Student: What is the target, and where does the binder sit?

Tutor: It is a stress-response A/B barrel domain-containing protein from an Actinomycetes bacterium, possibly just one domain of it. A nanobody sits where helices, a loop and a strand meet. A structure prediction model supplies every structure and binding outcome here; none is measured.

Student: Here is the target sequence: MLSVRWKAGAAATERGARLMAATEARFGRYRDLPGVAIAALRLRRSWPTLDGAVALSLAAQPLKRTTRSISVWQSEEHLLAFLHSPAHLAIVRRYRGRLSIRSVIWSSGSFNPACARDEAERHLSD

And the starting nanobody: QVQLVESGGGSVQAGGSLRLSCAASGQTRFIQEAGWFRQAPGKEREGVAALFILEDEAYYADSVKGRFTVSLDNAKNTVYLQMNSLKPEDTALYYCAASHNWFFEDLNDGSFAYWGQGTQVTVSA

Computed backbone of the complex, before any changes:
Amino acid sequence: MLSVRWKAGAAATERGARLMAATEARFGRYRDLPGVAIAALRLRRSWPTLDGAVALSLAAQPLKRTTRSISVWQSEEHLLAFLHSPAHLAIVRRYRGRLSIRSVIWSSGSFNPACARDEAERHLSD
Amino acid sequence: QVQLVESGGGSVQAGGSLRLSCAASGQTRFIQEAGWFRQAPGKEREGVAALFILEDEAYYADSVKGRFTVSLDNAKNTVYLQMNSLKPEDTALYYCAASHNWFFEDLNDGSFAYWGQGTQVTVSA
């Protein structure tokens, strides 16, 4: 698995429970992977300015035609606002029919970067 | 966890109209897809209509295009199926379905994680 370091968001130093979201995208064609990866890296670059964002992890398994993201939020409302944002909707419209998405969402008492990837793996597995 | 409850089924004459409702409760905030399926006696369950919630786009089986409309009322967490110009062939048990995932455009029942118990629609000649 190819992964990048955790990216801290605007809300990284805020206290409280966290909303965790893990997403796995599977591609029908290898040709779609670079475009999604570029879009994800642009999101990662802008992560510090995104309202309510705590942390972001991106990973890929090119041989399996998959990518994974873990996003950490202050609240459900912040995640919902992101999902409805024009930037996110543009990605959805572009890639609907080219990939499938599986998402899991859970709450945690705090965000621990050392454990969060394993926690997400368990939720995605079952 | 999402619970789905259908209502609005009944008996009508051919050419009539019915509106089915599907009330959702539980973890409804992140539902990405909702849809309607139907099963006539002795037949396999088939997809009728689906709504892709973020895009606000609907897809329909060819047999119902132009007659059926799927819609969402976010305030009530309710998905509707407006059925016009009903035919005897539309007689079936109608199921509501929903998922937190999103998939390809197909009306594939394997894509939906949550199901209602169904509401009967009967159309007489």
């Amino acid at each position: 698995m190819l992964s990048v370091r955790w990216k801290a968001g605007a809300a990284a130093t805020e206290r409280g429970a966290r909303l965790m979201a893990a997403t796995e995208a599977r591609f029908g064609r290898y040709r779609d992977l670079p475009g999604v990866a570029i879009a994800a890296l642009r999101l990662r670059r802008s992560w510090p300015t995104l309202d309510g964002a705590v942390a972001l992890s991106l990973a890929a398994q090119p041989l399996k035609r998959t990518t994974r993201s873990i996003s950490v939020w202050q609240s459900e409302e912040h995640l919902l606002a992101f999902l409805h944002s024009p930037a996110h909707l543009a990605i959805v419209r572009r890639y609907r029919g080219r990939l499938s998405i599986r998402s899991v969402i859970w709450s945690s008492g705090s965000f621990n970067p050392a454990c969060a990837r394993d926690e997400a793996e368990r939720h995605l597995s079952d | 966890q999402v619970q789905l409850v259908e209502s609005g089924g009944g008996s009508v004459q051919a050419g009539g109209s019915l509106r089915l409702s599907c009330a959702a409760s539980g973890q409804t905030r992140f539902i990405q897809e909702a849809g309607w399926f139907r099963q006539a006696p002795g037949k396999e369950r088939e997809g009728v209509a689906a709504l892709f919630i973020l895009e606000d786009e609907a897809y329909y089986a060819d047999s119902v295009k132009g007659r059926f409309t799927v819609s969402l009322d976010n305030a009530k967490n309710t998905v509707y199926l407006q059925m016009n110009s009903l035919k005897p062939e539309d007689t079936a048990l109608y199921y509501c379905a929903a998922s937190h995932n999103w998939f390809f455009e197909d009306l594939n029942d394997g894509s939906f994680a949550y199901w209602g118990q169904g509401t009967q629609v009967t159309v007489s000649a």

Numbering is sequential along each chain, with no antibody scheme. What happens when the nanobody's CDR3 changes Asn101 to Asp and Trp102 to Pro?

Tutor: Asn101 touches target Arg102 and hydrogen-bonds to the backbone of target Ser103. Trp102 rests on target Arg96, Leu99 and Ile101, pairing backbones with the last. Predicted affinity increases, so both replacements carry forward. The pose shifts: Asp101 meets target Ser100 and bonds to the Ile101 backbone, while Pro102 touches target Val92 and Ile101 and bonds through its backbone to Arg96. Binder Phe103 gains target Ile91 and Val92. The loop may seat better, but neither replacement can take sole credit.

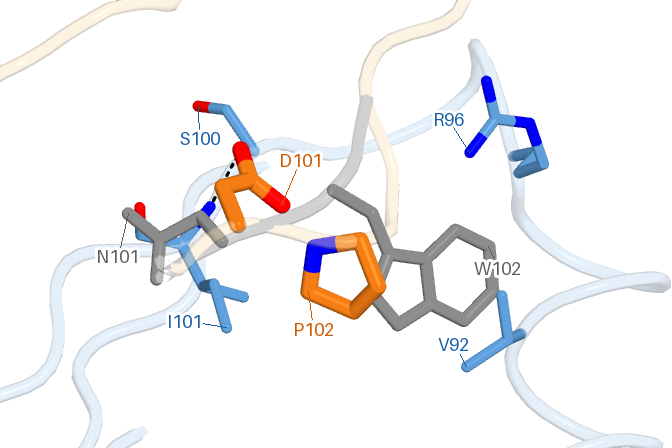
Binder Asn101 to Asp and Trp102 to Pro near target Val92, Arg96, Ser100 and Ile101, with the old binder overlaid on the new pose, old side chains gray, new ones orange and target residues blue. The close-ups each come from a single predicted structure, whose polar contacts are dashed; the text counts only contacts that most of the models share.

Student: What about binder Glu105 to Tyr, also in CDR3?

Tutor: Glu105 only grazes target Arg96 and Gly97. The variant is predicted to bind worse. Tyrosine lies against both, but binder Phe103 loses Arg96, so the ring may disturb its neighbors' fit.

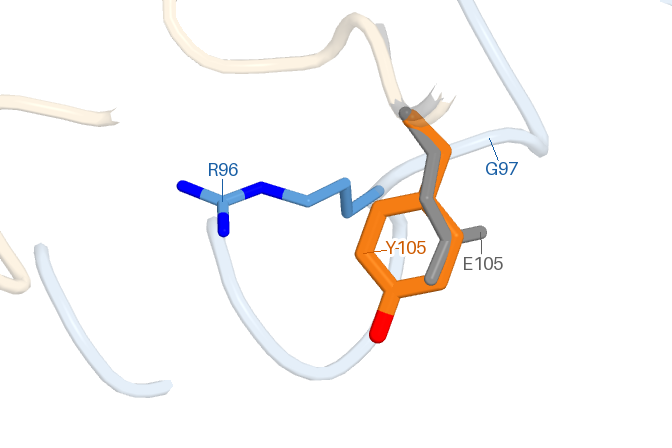
Binder Glu105 to Tyr beside target Arg96 and Gly97.

Student: And binder Phe30 to Met with Glu105 to Trp?

Tutor: Phe30, in CDR1, nestles among target Glu76, Leu79, Leu80, Leu83 and Ile105, while Glu105 skims target Arg96 and Gly97. The modelled interaction gets much weaker, and no reliable pose emerges. Losing a ring from that hydrophobic patch, adding bulk at binder position 105, or both could be responsible.

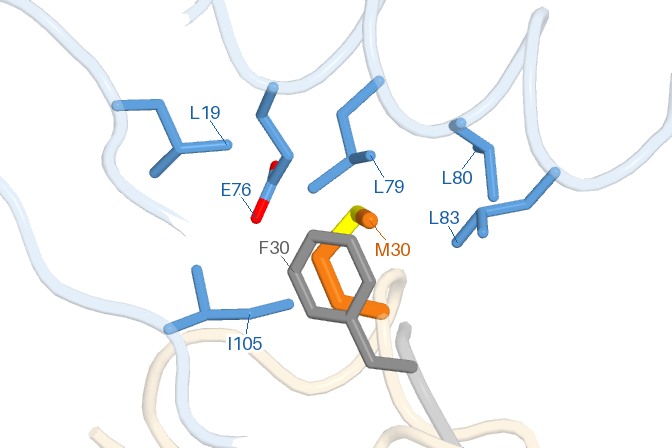
Binder Phe30 to Met among target Glu76, Leu79, Leu80, Leu83 and Ile105.

Student: How does binder Phe103 to Trp fare?

Tutor: This CDR3 ring lies among target Ile91, Val92, Tyr95, Arg96, Leu99 and Ile101, and its backbone bonds to that of Gly97. The variant is expected to be a far weaker binder. Its placement is too uncertain to read contacts, but the pocket plausibly lacks room for tryptophan.

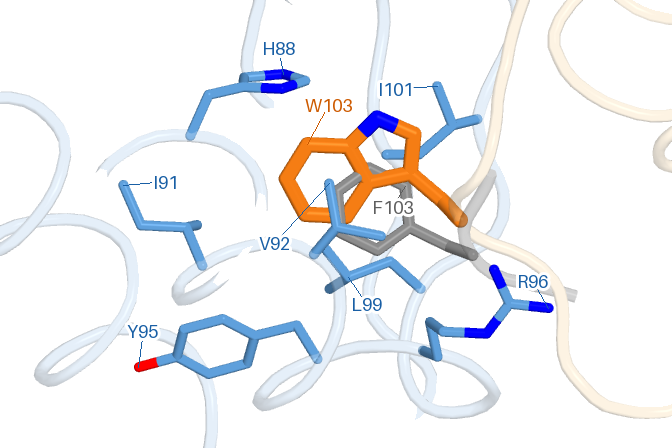
Binder Phe103 to Trp among target Ile91, Val92, Tyr95, Leu99 and Ile101.

Student: What does binder Gln27 to Tyr do in CDR1?

Tutor: Gln27 hydrogen-bonds to the backbone of target Ile105. Predicted affinity decreases. Tyrosine touches target Ile105 and Glu76 and bonds to the latter, which perhaps cannot repay the lost backbone bond.

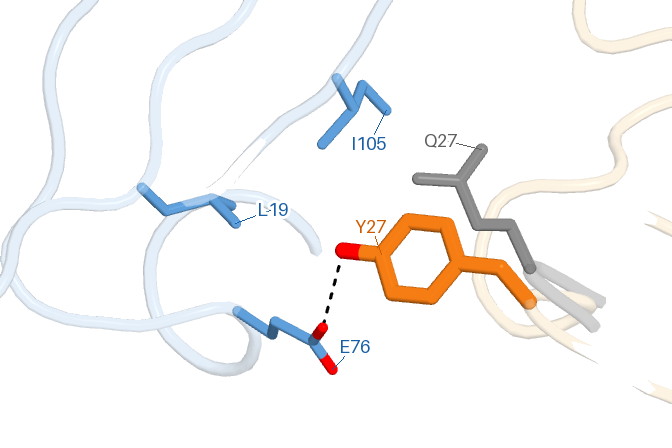
Binder Gln27 to Tyr near target Glu76 and Ile105.

Student: Suppose the binder changes Asp101 to Glu and Phe104 to Tyr?

Tutor: Asp101 touches target Ser100 and Ile101, bonding to the latter's backbone, and Phe104 bonds through its own backbone to target Arg96. This pair is predicted to bind much worse. The model cannot place it confidently, and this variant alone cannot apportion the blame.

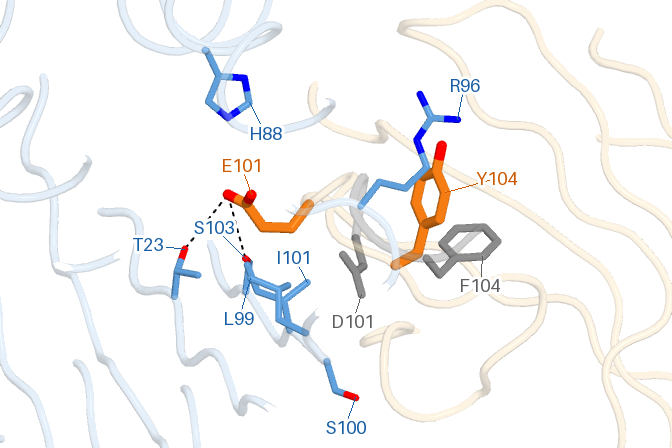
Binder Asp101 to Glu and Phe104 to Tyr near target Arg96, Ser100 and Ile101.

Student: And binder Asp101 to Glu alone?

Tutor: It alters the same contact with target Ser100 and Ile101. Predicted affinity decreases sharply, again without a dependable pose. The charge is unchanged, so the extra methylene probably spoils a close fit against the strand. This suffices to explain the previous loss, leaving the effect of binder Tyr104 unknown.

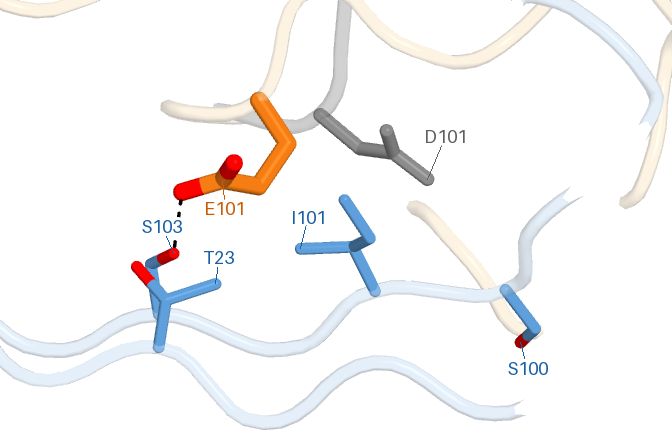
Binder Asp101 to Glu beside target Ser100, Ile101 and Ser103.

Student: What about binder His100 to Phe, next door?

Tutor: His100 brushes target Ile101 and Ser103. The modelled interaction gets stronger, and this becomes the best design so far. Phenylalanine settles against target Ser103 and Ile105, although binder Leu54 loses target Leu89. A nonpolar ring likely covers the isoleucine better than polar histidine does.

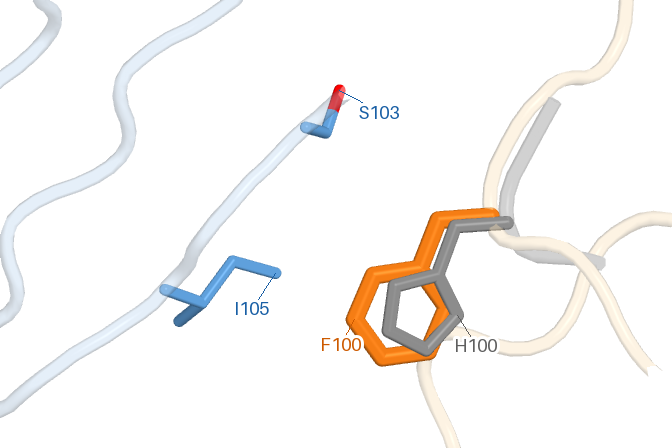
Binder His100 to Phe against target Ser103 and Ile105.

Student: And binder Ser111 to Leu, further along CDR3?

Tutor: Ser111 has no lasting contact with the target. Predicted affinity is about the same, so serine stays. Leucine just reaches target Ser100 and binder Leu54 regains target Leu89, apparently too little to matter.

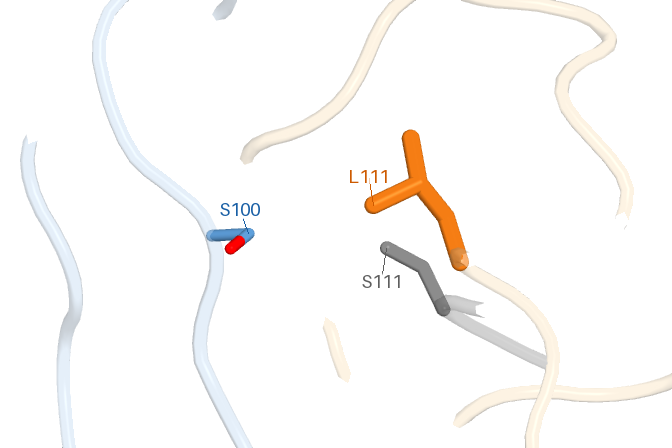
Binder Ser111 to Leu near target Ser100.

Student: What follows from binder Gln27 to Met with Pro102 to Gln?

Tutor: Gln27 bonds to the backbone of target Ile105; Pro102 touches target Val92 and Ile101 and bonds to Arg96. This variant is expected to be a weaker binder. Methionine touches Ile105 without the bond. Gln102 adds bonds to target His88 and the Leu83 backbone, but binder Phe103 loses target Ile91, and binder Glu33 and Glu55 lose salt bridges to Arg96 and Arg93, with Glu55 switching to Arg96. The lost bond or a looser loop could be the cause.

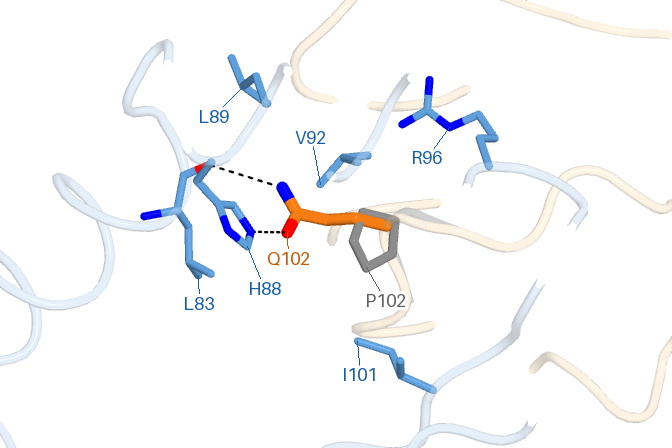
Binder Pro102 to Gln near target Leu83, His88, Val92 and Arg96.

Student: How about binder Phe103 to Tyr?

Tutor: Phe103 sits among target Ile91, Val92, Tyr95, Leu99 and Ile101. The modelled interaction gets far weaker. Tyrosine keeps most of those partners but loses Tyr95, while binder Asp101 slips from target Ile101 to Ser103. Together with the tryptophan result, this suggests a snug pocket that resists extra size or polarity.

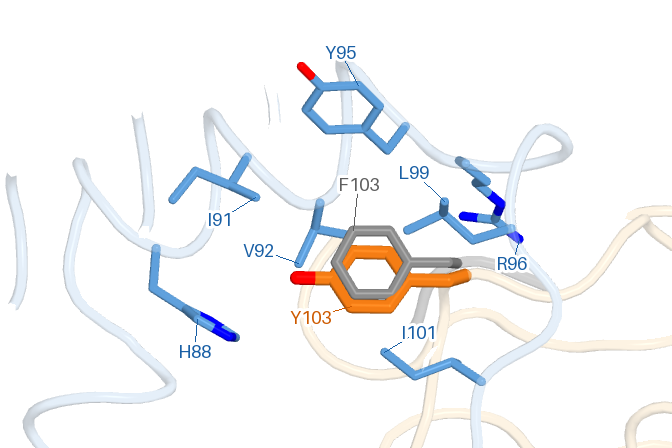
Binder Phe103 to Tyr among target Ile91, Val92, Tyr95, Leu99 and Ile101.

Student: What does binder Glu105 to Ala do?

Tutor: In the best design so far, Glu105 lies against target Arg96 and forms a salt bridge with it. The variant is predicted to bind better, and alanine is kept. It still touches Arg96, and binder Leu54 regains target Leu89. Binder Glu33 already pairs with that arginine, so the bridge may be dispensable. Considering tyrosine too, small size seems to suit this spot.

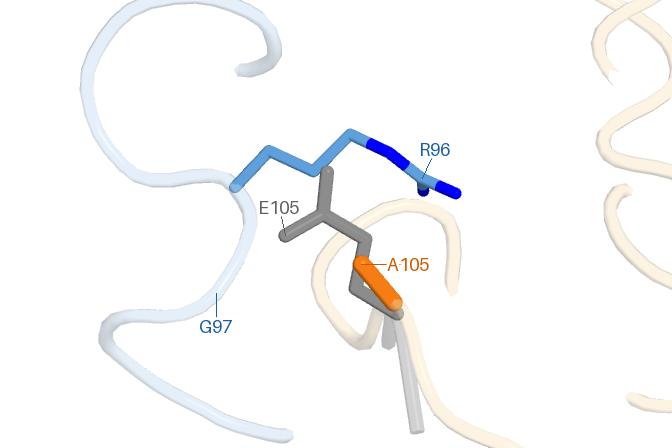
Binder Glu105 to Ala beside target Arg96 and Gly97.

Student: And binder Glu55 to Leu, in CDR2?

Tutor: Glu55 forms a salt bridge with target Arg93. Predicted affinity decreases. Leucine leans on target Arg93 and Arg96 but cannot pair with their charges. Arg96 also loses binder Glu33, Pro102 and Ala105 while gaining binder Glu57, and that rearrangement may contribute.

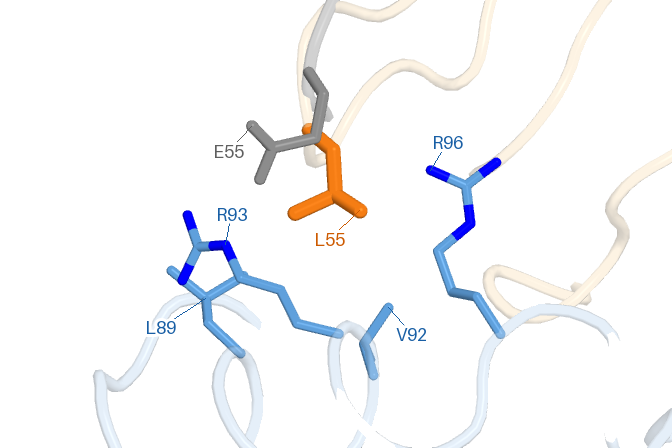
Binder Glu55 to Leu near target Arg93 and Arg96.

Student: What if binder Ile53 to Ser accompanies Glu55 to Leu?

Tutor: Ile53 makes no regular target contact, while Glu55 pairs with target Arg93. The combination is expected to be a much weaker binder, with no trustworthy pose. The loss exceeds that from leucine alone, so Ile53 may support the shape of CDR2.

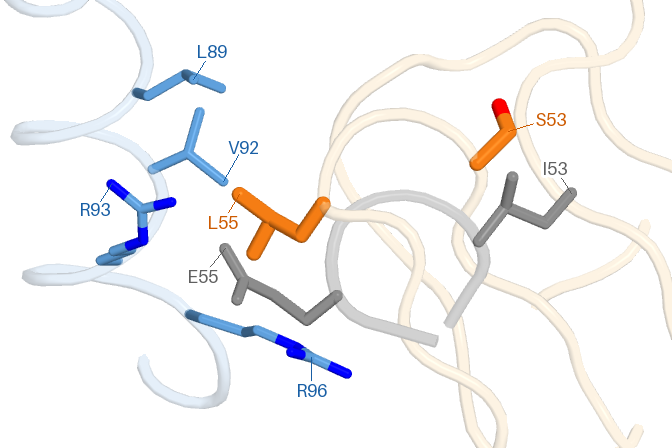
Binder Ile53 to Ser and Glu55 to Leu near target Leu89, Val92, Arg93 and Arg96.

Student: And binder Asn108 to Asp with Asp109 to Gln?

Tutor: Neither CDR3 residue holds on to the target. The modelled interaction is essentially unchanged, and the pair is not adopted. The new side chains also stay clear, which probably explains the tolerance.

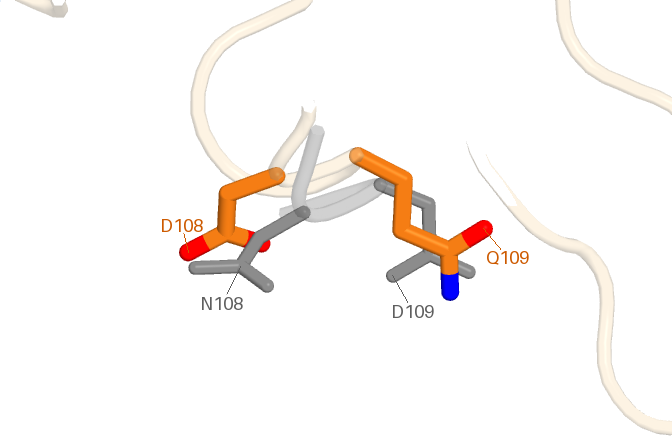
Binder Asn108 to Asp and Asp109 to Gln, with no target residue close enough to draw.

Student: What about binder Glu55 to Leu with Ala58 to Pro?

Tutor: Glu55 has its bridge to target Arg93, and Ala58 lies off the interface. This variant is predicted to bind about as well as the best design so far, which stays in place. Leucine touches Arg93, proline makes no steady contact, and the Arg96 contacts survive. Proline may stiffen CDR2 and offset leucine's cost, so the bridge is not always required.

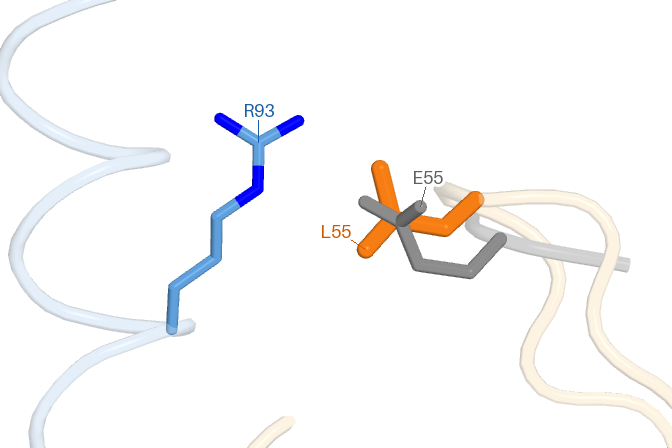
Binder Glu55 to Leu beside target Arg93.

Student: How does binder Leu107 to Val turn out?

Tutor: Leu107, in CDR3, has no consistent contact with the target. The modelled interaction gets weaker. Valine has none either, yet target Arg96 trades binder Glu33, Pro102 and Ala105 for Glu57. Leucine may brace the loop from within.

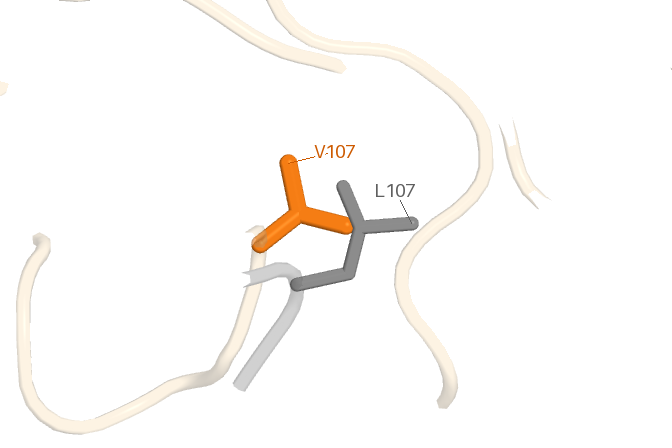
Binder Leu107 to Val, with no target residue close enough to draw.

Student: Which design is best overall?

Tutor: The one combining binder His100 to Phe, Asn101 to Asp, Trp102 to Pro and Glu105 to Ala. It is expected to be a far stronger binder than the starting nanobody, and its predicted interface is confident.

Its sequence is: QVQLVESGGGSVQAGGSLRLSCAASGQTRFIQEAGWFRQAPGKEREGVAALFILEDEAYYADSVKGRFTVSLDNAKNTVYLQMNSLKPEDTALYYCAASFDPFFADLNDGSFAYWGQGTQVTVSA

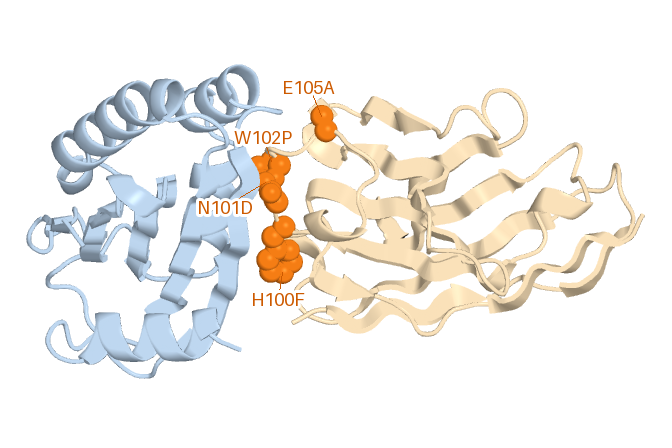
The whole final complex, with the target pale blue, the binder pale orange and side chains that differ from the start as orange spheres.

Student: So what does this target want from a binder?

Tutor: The predictions favor closely fitted hydrophobic rings. Binder Phe103 fills the pocket around target Ile91, Val92, Tyr95, Leu99 and Ile101, and binder Phe100 covers target Ser103 and Ile105. Binder Phe30 lies on the target's leucine patch, though it is never varied alone.

They also favor backbone bonds to the target's strand, from binder Gln27 and the short Asp101, with Pro102 shaping CDR3. Around this core, binder Arg29 pairs with target Glu76 and Glu77, binder Glu33 with target Arg96, and binder Glu55, less indispensably, with target Arg93. Binder position 105 does best with a small alanine.

In the binder, the predictions argue against enlarging Phe103, lengthening Asp101, placing a ring at 27 or 105, and trimming Ile53 or Leu107, which seem to matter even without steady target contact.